# Engineering a nanobody against a Pseudomonas YafQ family toxin

The target was a YafQ family toxin from a Pseudomonas type II toxin-antitoxin system, and the sequence used may be one domain of the protein. Its binding site was a largely nonpolar helical face bordered by strand and loop residues. All structures and binding effects described here were computed, and none is an experimental finding.

Target sequence: MAIYRFSANNSDWCYVGDPYLTLTFVWEYLTLLKIQDTPQFIADFKAQLAAGEDPAPFIEVIQCLEKQLPLPIQHCDNPLAGTGRWCCRISHDWWMIYKADPVAGTITLEQTGSNQYLFE

Starting nanobody sequence: QVQLQESGGGLVAAGGSLRLSCAASGNVSWLNMTGWYRQAPGKERELVASITGRGITYYADSVKGRFTISRDNAKNTVYLAMASLKPEDTAVYYCAAAYNFRSDSPYLGEEQYHYWGQGTQVTVSS

Structure prediction before any mutation:
Amino acid sequence: MAIYRFSANNSDWCYVGDPYLTLTFVWEYLTLLKIQDTPQFIADFKAQLAAGEDPAPFIEVIQCLEKQLPLPIQHCDNPLAGTGRWCCRISHDWWMIYKADPVAGTITLEQTGSNQYLFE
Amino acid sequence: QVQLQESGGGLVAAGGSLRLSCAASGNVSWLNMTGWYRQAPGKERELVASITGRGITYYADSVKGRFTISRDNAKNTVYLAMASLKPEDTAVYYCAAAYNFRSDSPYLGEEQYHYWGQGTQVTVSS
């Protein structure tokens, strides 16, 4: 799956996959992925809401992931090495870790929160 | 920011009817799930009914066929129409709202609801 990605080694960009698809090719990539959660993600998400975070950017990200659309550049998507897991930015200091499973056609929401909380 | 306000509770004779309202205010357009819970004195809070943004509903077995959940998106209000009320329906009724990540399922655990109302008392006299 080619989506916009951020590379720490490239100072001038989030990594850009193939954002341009033909209409026929778009049908193959617009199959909806099944969003799944975890107990850890549910707890993390509630903590972000309790801290006063605006959920609108999160909804935008989830809709893009579900539809297999490129994430807007402000949501910078980074692979976590060797795992099929990804980290993306929801808003200023709000990040999300998720796992994409292309065989199962699922997105599993694993964790979310501040940079400090997730990566210490 | 998001506030839920229940109304429509009160005292009613057995066999009677009430309609509860849950009015949502604030930044609520992103929420796609509403549930009605109730808690009788000395008992755990239980799910009574829920409704998704697409209108898919769930009812607890104890109220199925007697209660109807519905929504008015223009008013950001969810209703619980309660008919054939019994003394065992006596409880404080709470509405709760969330974003359900699984958009077509009416099932959420109680801990997954983000916002809760203050509750409205329903008393059914025998």

Residues are numbered sequentially along each chain, without an antibody numbering scheme. In the starting model, W30 in the binder's CDR1 lay against target F45, L49, P55 and I59, and CDR3 supplied the other main contacts. Each round introduced one substitution into the best design so far, called the reference.

## CDR3 over the helical face

In round 1, Y113R appeared in the model to leave the nanobody worse at binding the target. The CDR3 tyrosine had only grazed target K46, and the arginine variant could not be placed reliably on the toxin. So light a contact does not explain the loss, although the ring may have supported the loop, or a positive charge may have been unwelcome near the lysine.

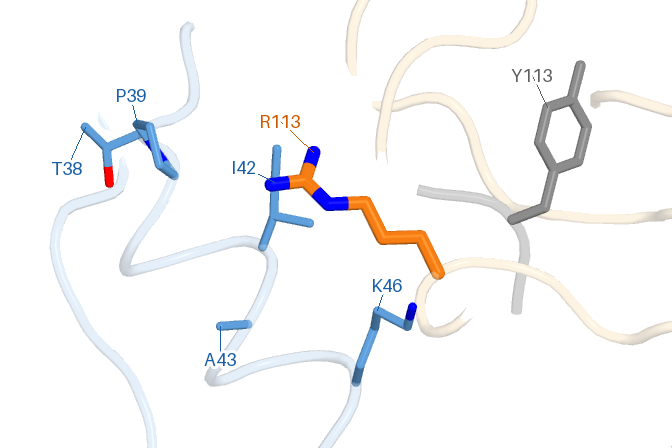
Y113R is overlaid on the reference pose near target I42, A43 and K46, with the old side chain gray, the new one orange and target residues blue. In every panel, a dashed line is a polar contact in that particular model; the text follows the consensus of the predictions, so the two can differ.

In round 2, engineering F101V into the reference loosened predicted binding. Binder F101, in CDR3, had rested against target D37, F41, F45, F58 and L109, a mostly hydrophobic group rich in aromatic rings. With valine, the model found no dependable binding arrangement. Valine is nonpolar but short, and probably could not span this pocket.

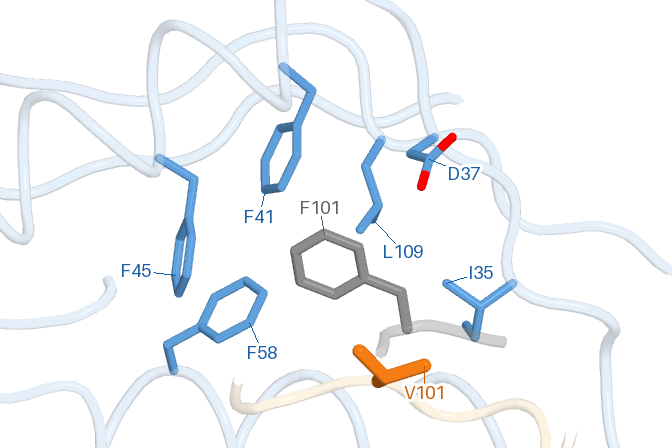
F101V is overlaid on the reference pose among target D37, F41, F45, F58 and L109.

Round 3 applied F101L, which was also predicted to disfavor binding. Leucine reaches farther than valine, yet the position of the nanobody was again uncertain. Hydrophobicity alone seemed insufficient, suggesting that the broad, flat ring of phenylalanine mattered.

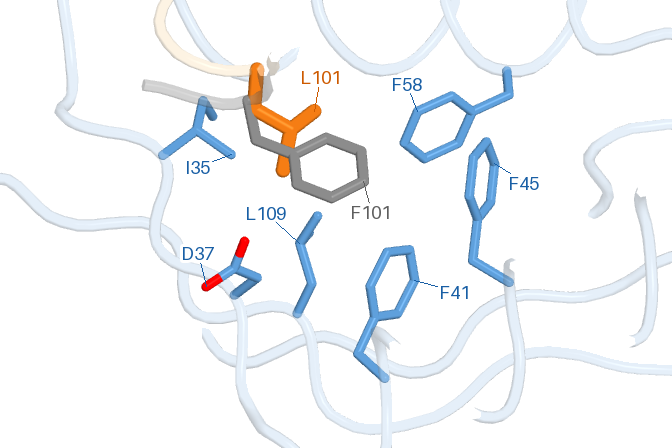
F101L is shown with target D37, F41, F45, F58 and L109.

## The CDR3 segment beside target K46 and L49

Round 4 tested E111S, which was expected to come out level with the reference. Binder E111 formed a hydrogen bond to target K46 through its backbone, and serine kept that bond. A glutamate near a lysine can suggest a salt bridge, but here the negative charge appeared dispensable. The reference retained E111.

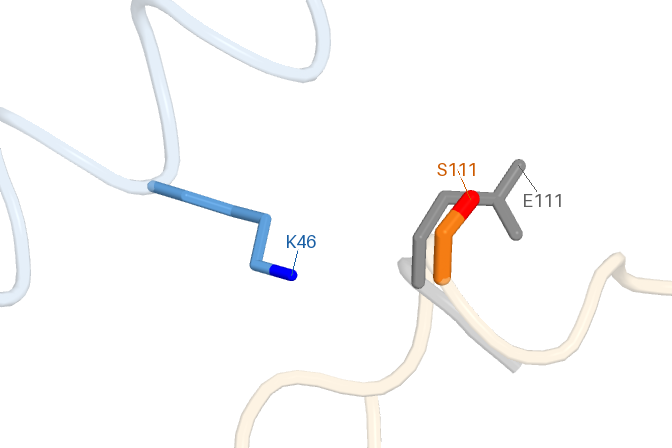
E111S is shown beside target K46.

In round 5, E111D left the modelled nanobody no better or worse at binding. Aspartate kept the charge on a shorter side chain, and the backbone bond to target K46 persisted. Side-chain length apparently mattered little to a main-chain contact, and this substitution was not adopted either.

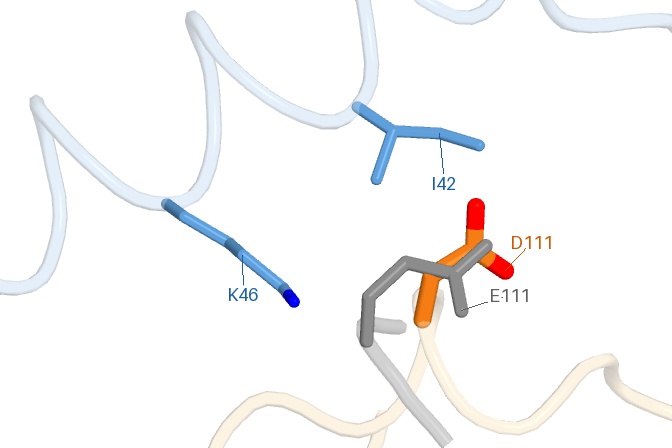
E111D is shown with target I42 and K46.

In round 6, introducing Y115L weakened computed binding. Binder Y115, at the end of CDR3, had made only marginal contact with target L49. Leucine would ordinarily suit such a nonpolar neighbor, but the variant yielded no trustworthy complex. The original contact offers little explanation.

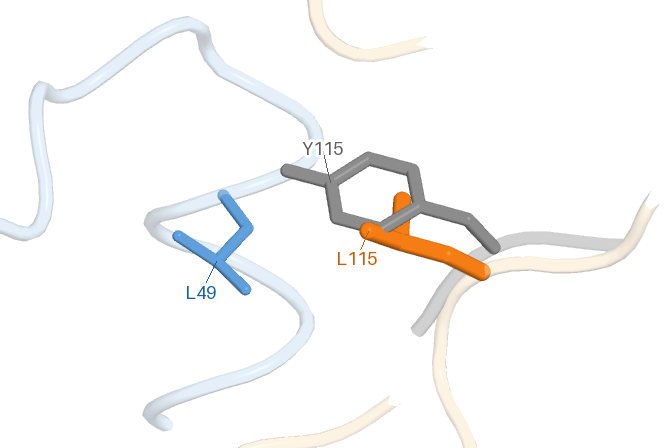
Y115L is shown beside target L49.

Round 7 applied Y115R, and the prediction again disfavored binding. Arginine placed a long, charged side chain at the position that had brushed target L49, and the binding mode became uncertain. Since nonpolar and charged replacements both lost ground, the tyrosine may have helped to hold the base of CDR3 in shape.

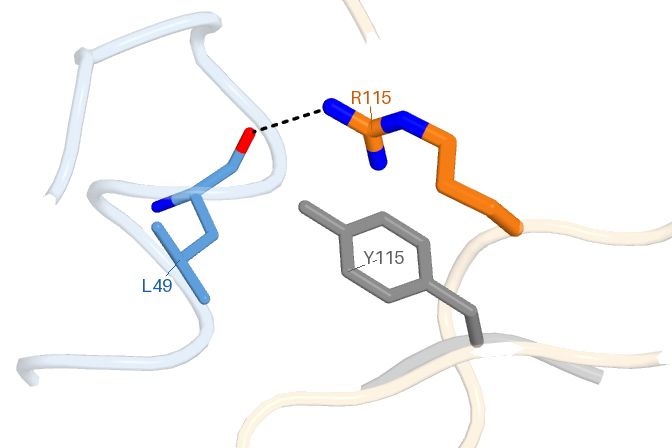
Y115R is shown beside target L49.

Round 8 tested H114K, which was predicted to fall behind the reference. The ring of binder H114 had lain against target F45 and L49, whereas the lysine variant had no well-defined placement. A flexible, charged side chain was probably a poor match for this nonpolar patch, particularly with target K46 nearby.

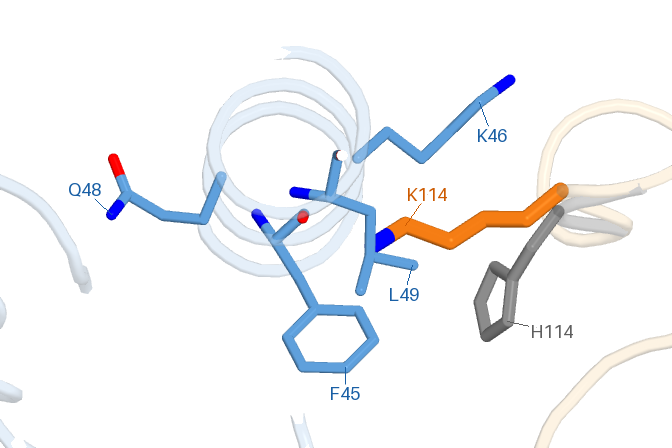
H114K is overlaid on the reference pose near target F45, K46, Q48 and L49.

## Positions 99 to 103 of CDR3

In round 9, F101K appeared to make the modelled nanobody a poorer binder. Although target D37 offered a possible charge partner, no reliable complex emerged. Lysine gave up the ring that had met target F41, F45, F58 and L109, and burying its charge among those residues would probably be costly.

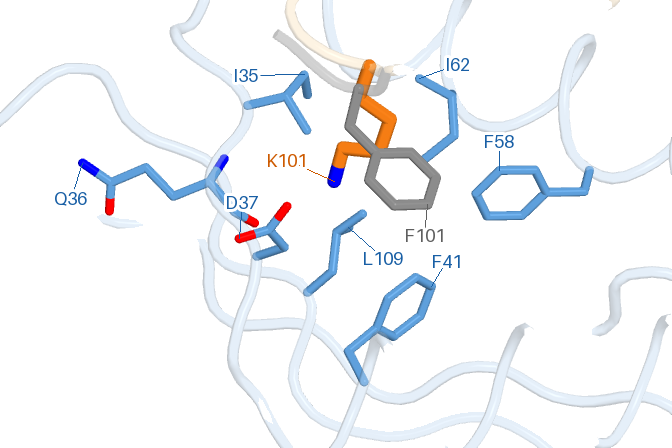
F101K is overlaid on the reference pose among target D37, F41, F58, I62 and L109.

In round 10, building F101Q into the reference loosened predicted binding. Glutamine is uncharged, but this variant could not be positioned with confidence either. Its amide needs hydrogen-bond partners, which the nonpolar side chains of the pocket cannot supply. Together with valine and leucine, it suggested that both shape and hydrophobicity counted here.

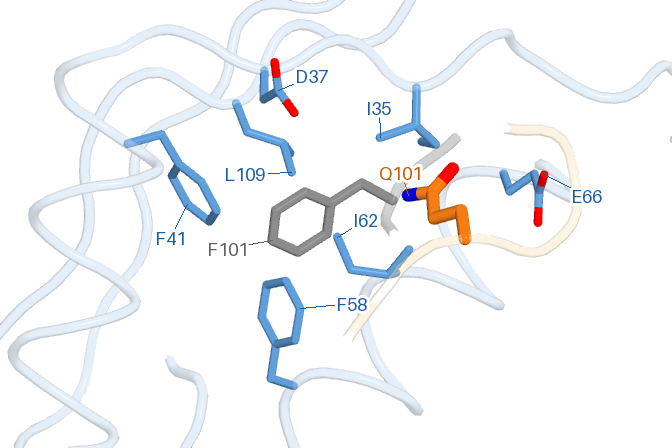
F101Q is overlaid on the reference pose among target D37, F41, F58, I62 and L109.

Round 11 applied R102T, which was computed to disfavor binding. Binder R102 had leaned against target D37, on a strand bordering the site, and formed a salt bridge with it. Threonine has neither the reach nor the charge for that pairing, and the model no longer settled on a clear complex. The ion pair probably helped to anchor the loop.

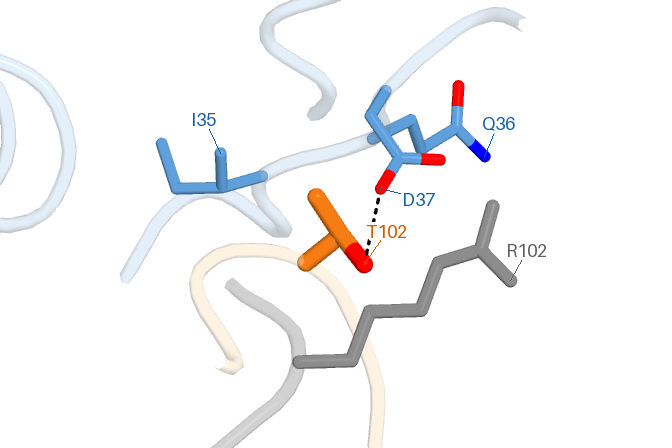
R102T is shown with target I35, Q36 and D37.

Round 12 tested Y99G, which was expected to trail the reference. Binder Y99 had covered target F58 and I59 on the helical face, and the glycine variant could not be placed dependably. Glycine removes the side chain and makes the backbone more flexible, so lost packing and a looser CDR3 may both have contributed.

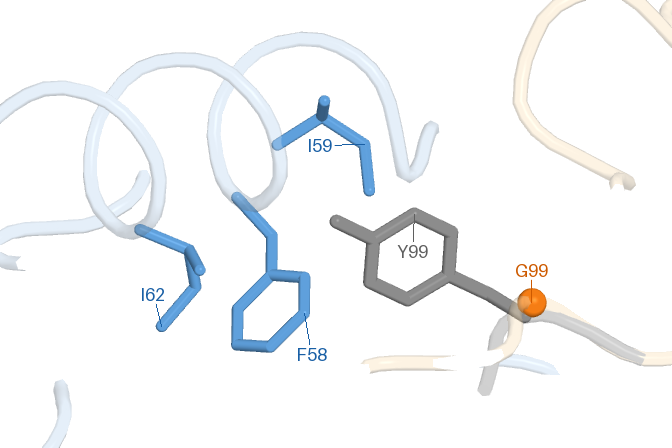
Y99G is overlaid on the reference pose near target F58, I59 and I62.

In round 13, S103N appeared in the model to leave the nanobody better at binding the target. Binder S103 had made no consistent contact with the toxin. Asparagine formed hydrogen bonds to the backbone of target L33 and I35 and nestled against K34, I35 and E66. Its amide reaches farther than the serine hydroxyl and can both donate and accept hydrogen bonds, which probably suited the exposed main chain at the start of this strand. The S103N variant became the reference.

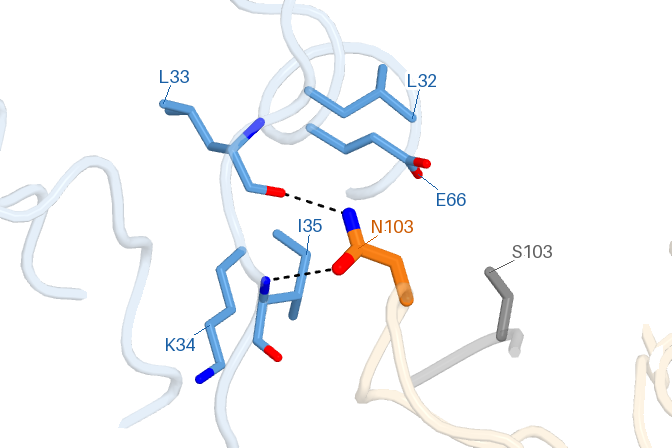
S103N is shown with target L32, L33, K34, I35 and E66.

## The nonpolar face and its strand edge

In round 14, engineering H114F into the reference tightened predicted binding by a large margin. Phenylalanine kept the histidine's contacts with target F45 and L49 and added one with K46. A wholly nonpolar ring probably suited these residues, including the hydrocarbon stem of the lysine, better than the polar imidazole had. That reading also fits the result for H114K.

Neighboring contacts shifted as well: binder F101 gained target I42 and lost D37, while binder Y99 lost F58. The benefit may therefore have included a small reseating of the loop. The new reference carried S103N and H114F.

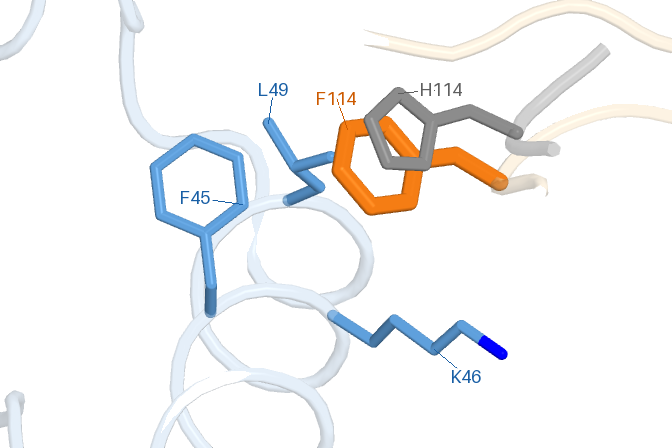
H114F is shown with target F45, K46 and L49.

Round 15 applied F101M, which was predicted to disfavor binding. In the reference, binder F101 touched target F41, I42, F45, F58 and L109, whereas methionine reached only F41 and F58. Binder R102 also lost its packing against target D37, and binder N103 lost its hydrogen bonds to the backbone of L33 and I35. The rigid ring thus seemed both to fill the pocket and to position its neighbors in a way that a flexible chain could not.

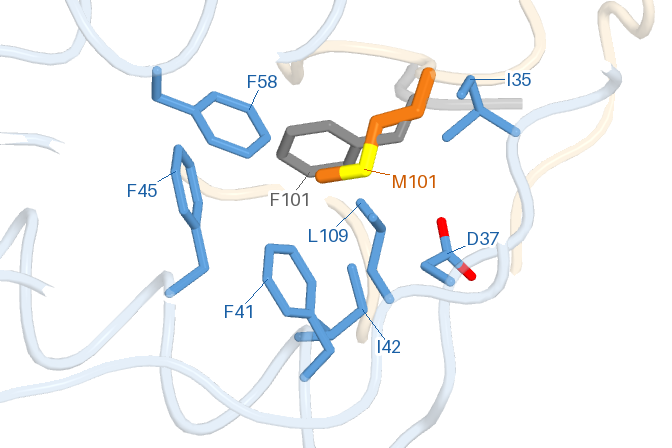
F101M is shown among target F41, I42, F45, F58 and L109.

Round 16 tested N103W, which was expected to come out far behind the reference. In that reference, binder N103 formed a hydrogen bond to target E66 in addition to those with the L33 and I35 backbone. Tryptophan kept a bond to E66 but lost the backbone bonds and the packing against K34, I35 and E66. Binder F101 regained contact with target D37, while binder R102 no longer lay against it. The bulky indole apparently could not reproduce the fit of a small amide along the strand.

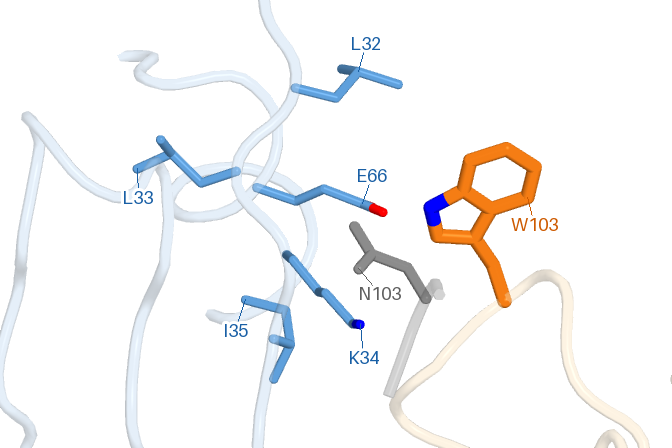
N103W is shown with target L32, L33, K34, I35 and E66.

## The rim near target D37 and K46

In round 17, Q112E appeared to leave the modelled nanobody better at binding. Binder Q112 had rested on target I42 in the starting design, but by this stage it only skimmed D37 and I42. Glutamate put a negative charge close to target D37, which would normally be unfavorable, so the local contacts do not explain the gain. Binder F101 did acquire a contact with target I62, and a subtle shift of the loop may have outweighed the repulsion. Q112E was carried forward into the reference.

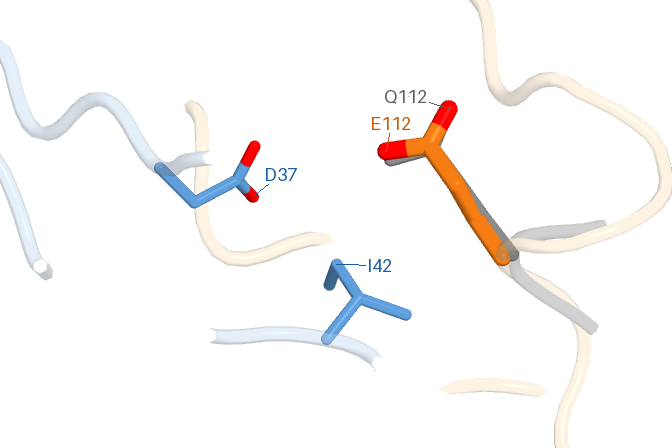
Q112E is shown with target D37 and I42.

In round 18, introducing E111L preserved predicted binding. Leucine maintained the backbone hydrogen bond to target K46, as serine and aspartate had done. Acidic, small polar and hydrophobic side chains were all tolerated, consistent with a position that contributed mainly through its main chain. The reference kept E111.

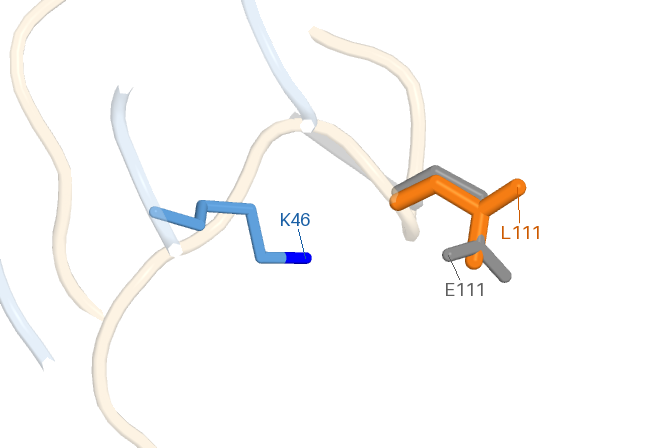
E111L is shown beside target K46.

## The resulting complex

The best design overall combined S103N, H114F and Q112E. It was predicted to bind far better than the starting nanobody, although confidence in its modelled interface was only moderate.

Final nanobody sequence: QVQLQESGGGLVAAGGSLRLSCAASGNVSWLNMTGWYRQAPGKERELVASITGRGITYYADSVKGRFTISRDNAKNTVYLAMASLKPEDTAVYYCAAAYNFRNDSPYLGEEEYFYWGQGTQVTVSS

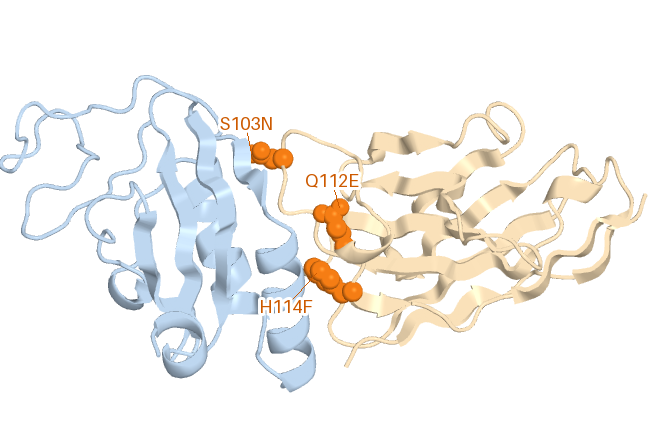
The whole final complex is shown with the target pale blue, the binder pale orange and the side chains at 103, 112 and 114 as orange spheres.

## What this target wants from a binder

The predictions favored aromatic side chains on the helical face. Binder position 101 was best served by phenylalanine, which in the final model met target F41, I42, F45, F58, I62 and L109. Position 114 favored a nonpolar ring against target F45, K46 and L49. Binder Y99, resting on target I59, was preferred to glycine. Binder W30 covered target F45, L49, P55 and I59, though its contribution was never tested by substitution.

Along the strand edge, the models favored well-matched polar groups: arginine at binder position 102 for the salt bridge to target D37, and asparagine at 103 for hydrogen bonds to E66 and the backbone of L33 and I35. Binder D104 lay against target K34 but was not varied. Position 111 accepted every side chain tried, each retaining the backbone bond to target K46. Glutamate was preferred to glutamine at 112 for reasons that remained unclear, so it offers no general case for pairing like charges.

The predictions argued against aliphatic, polar or charged replacements at binder position 101, lysine at 114, a short neutral residue at 102 and a bulky ring at 103. They also favored keeping binder Y113 and Y115, whose replacement weakened modelled binding even though both touched the target only lightly.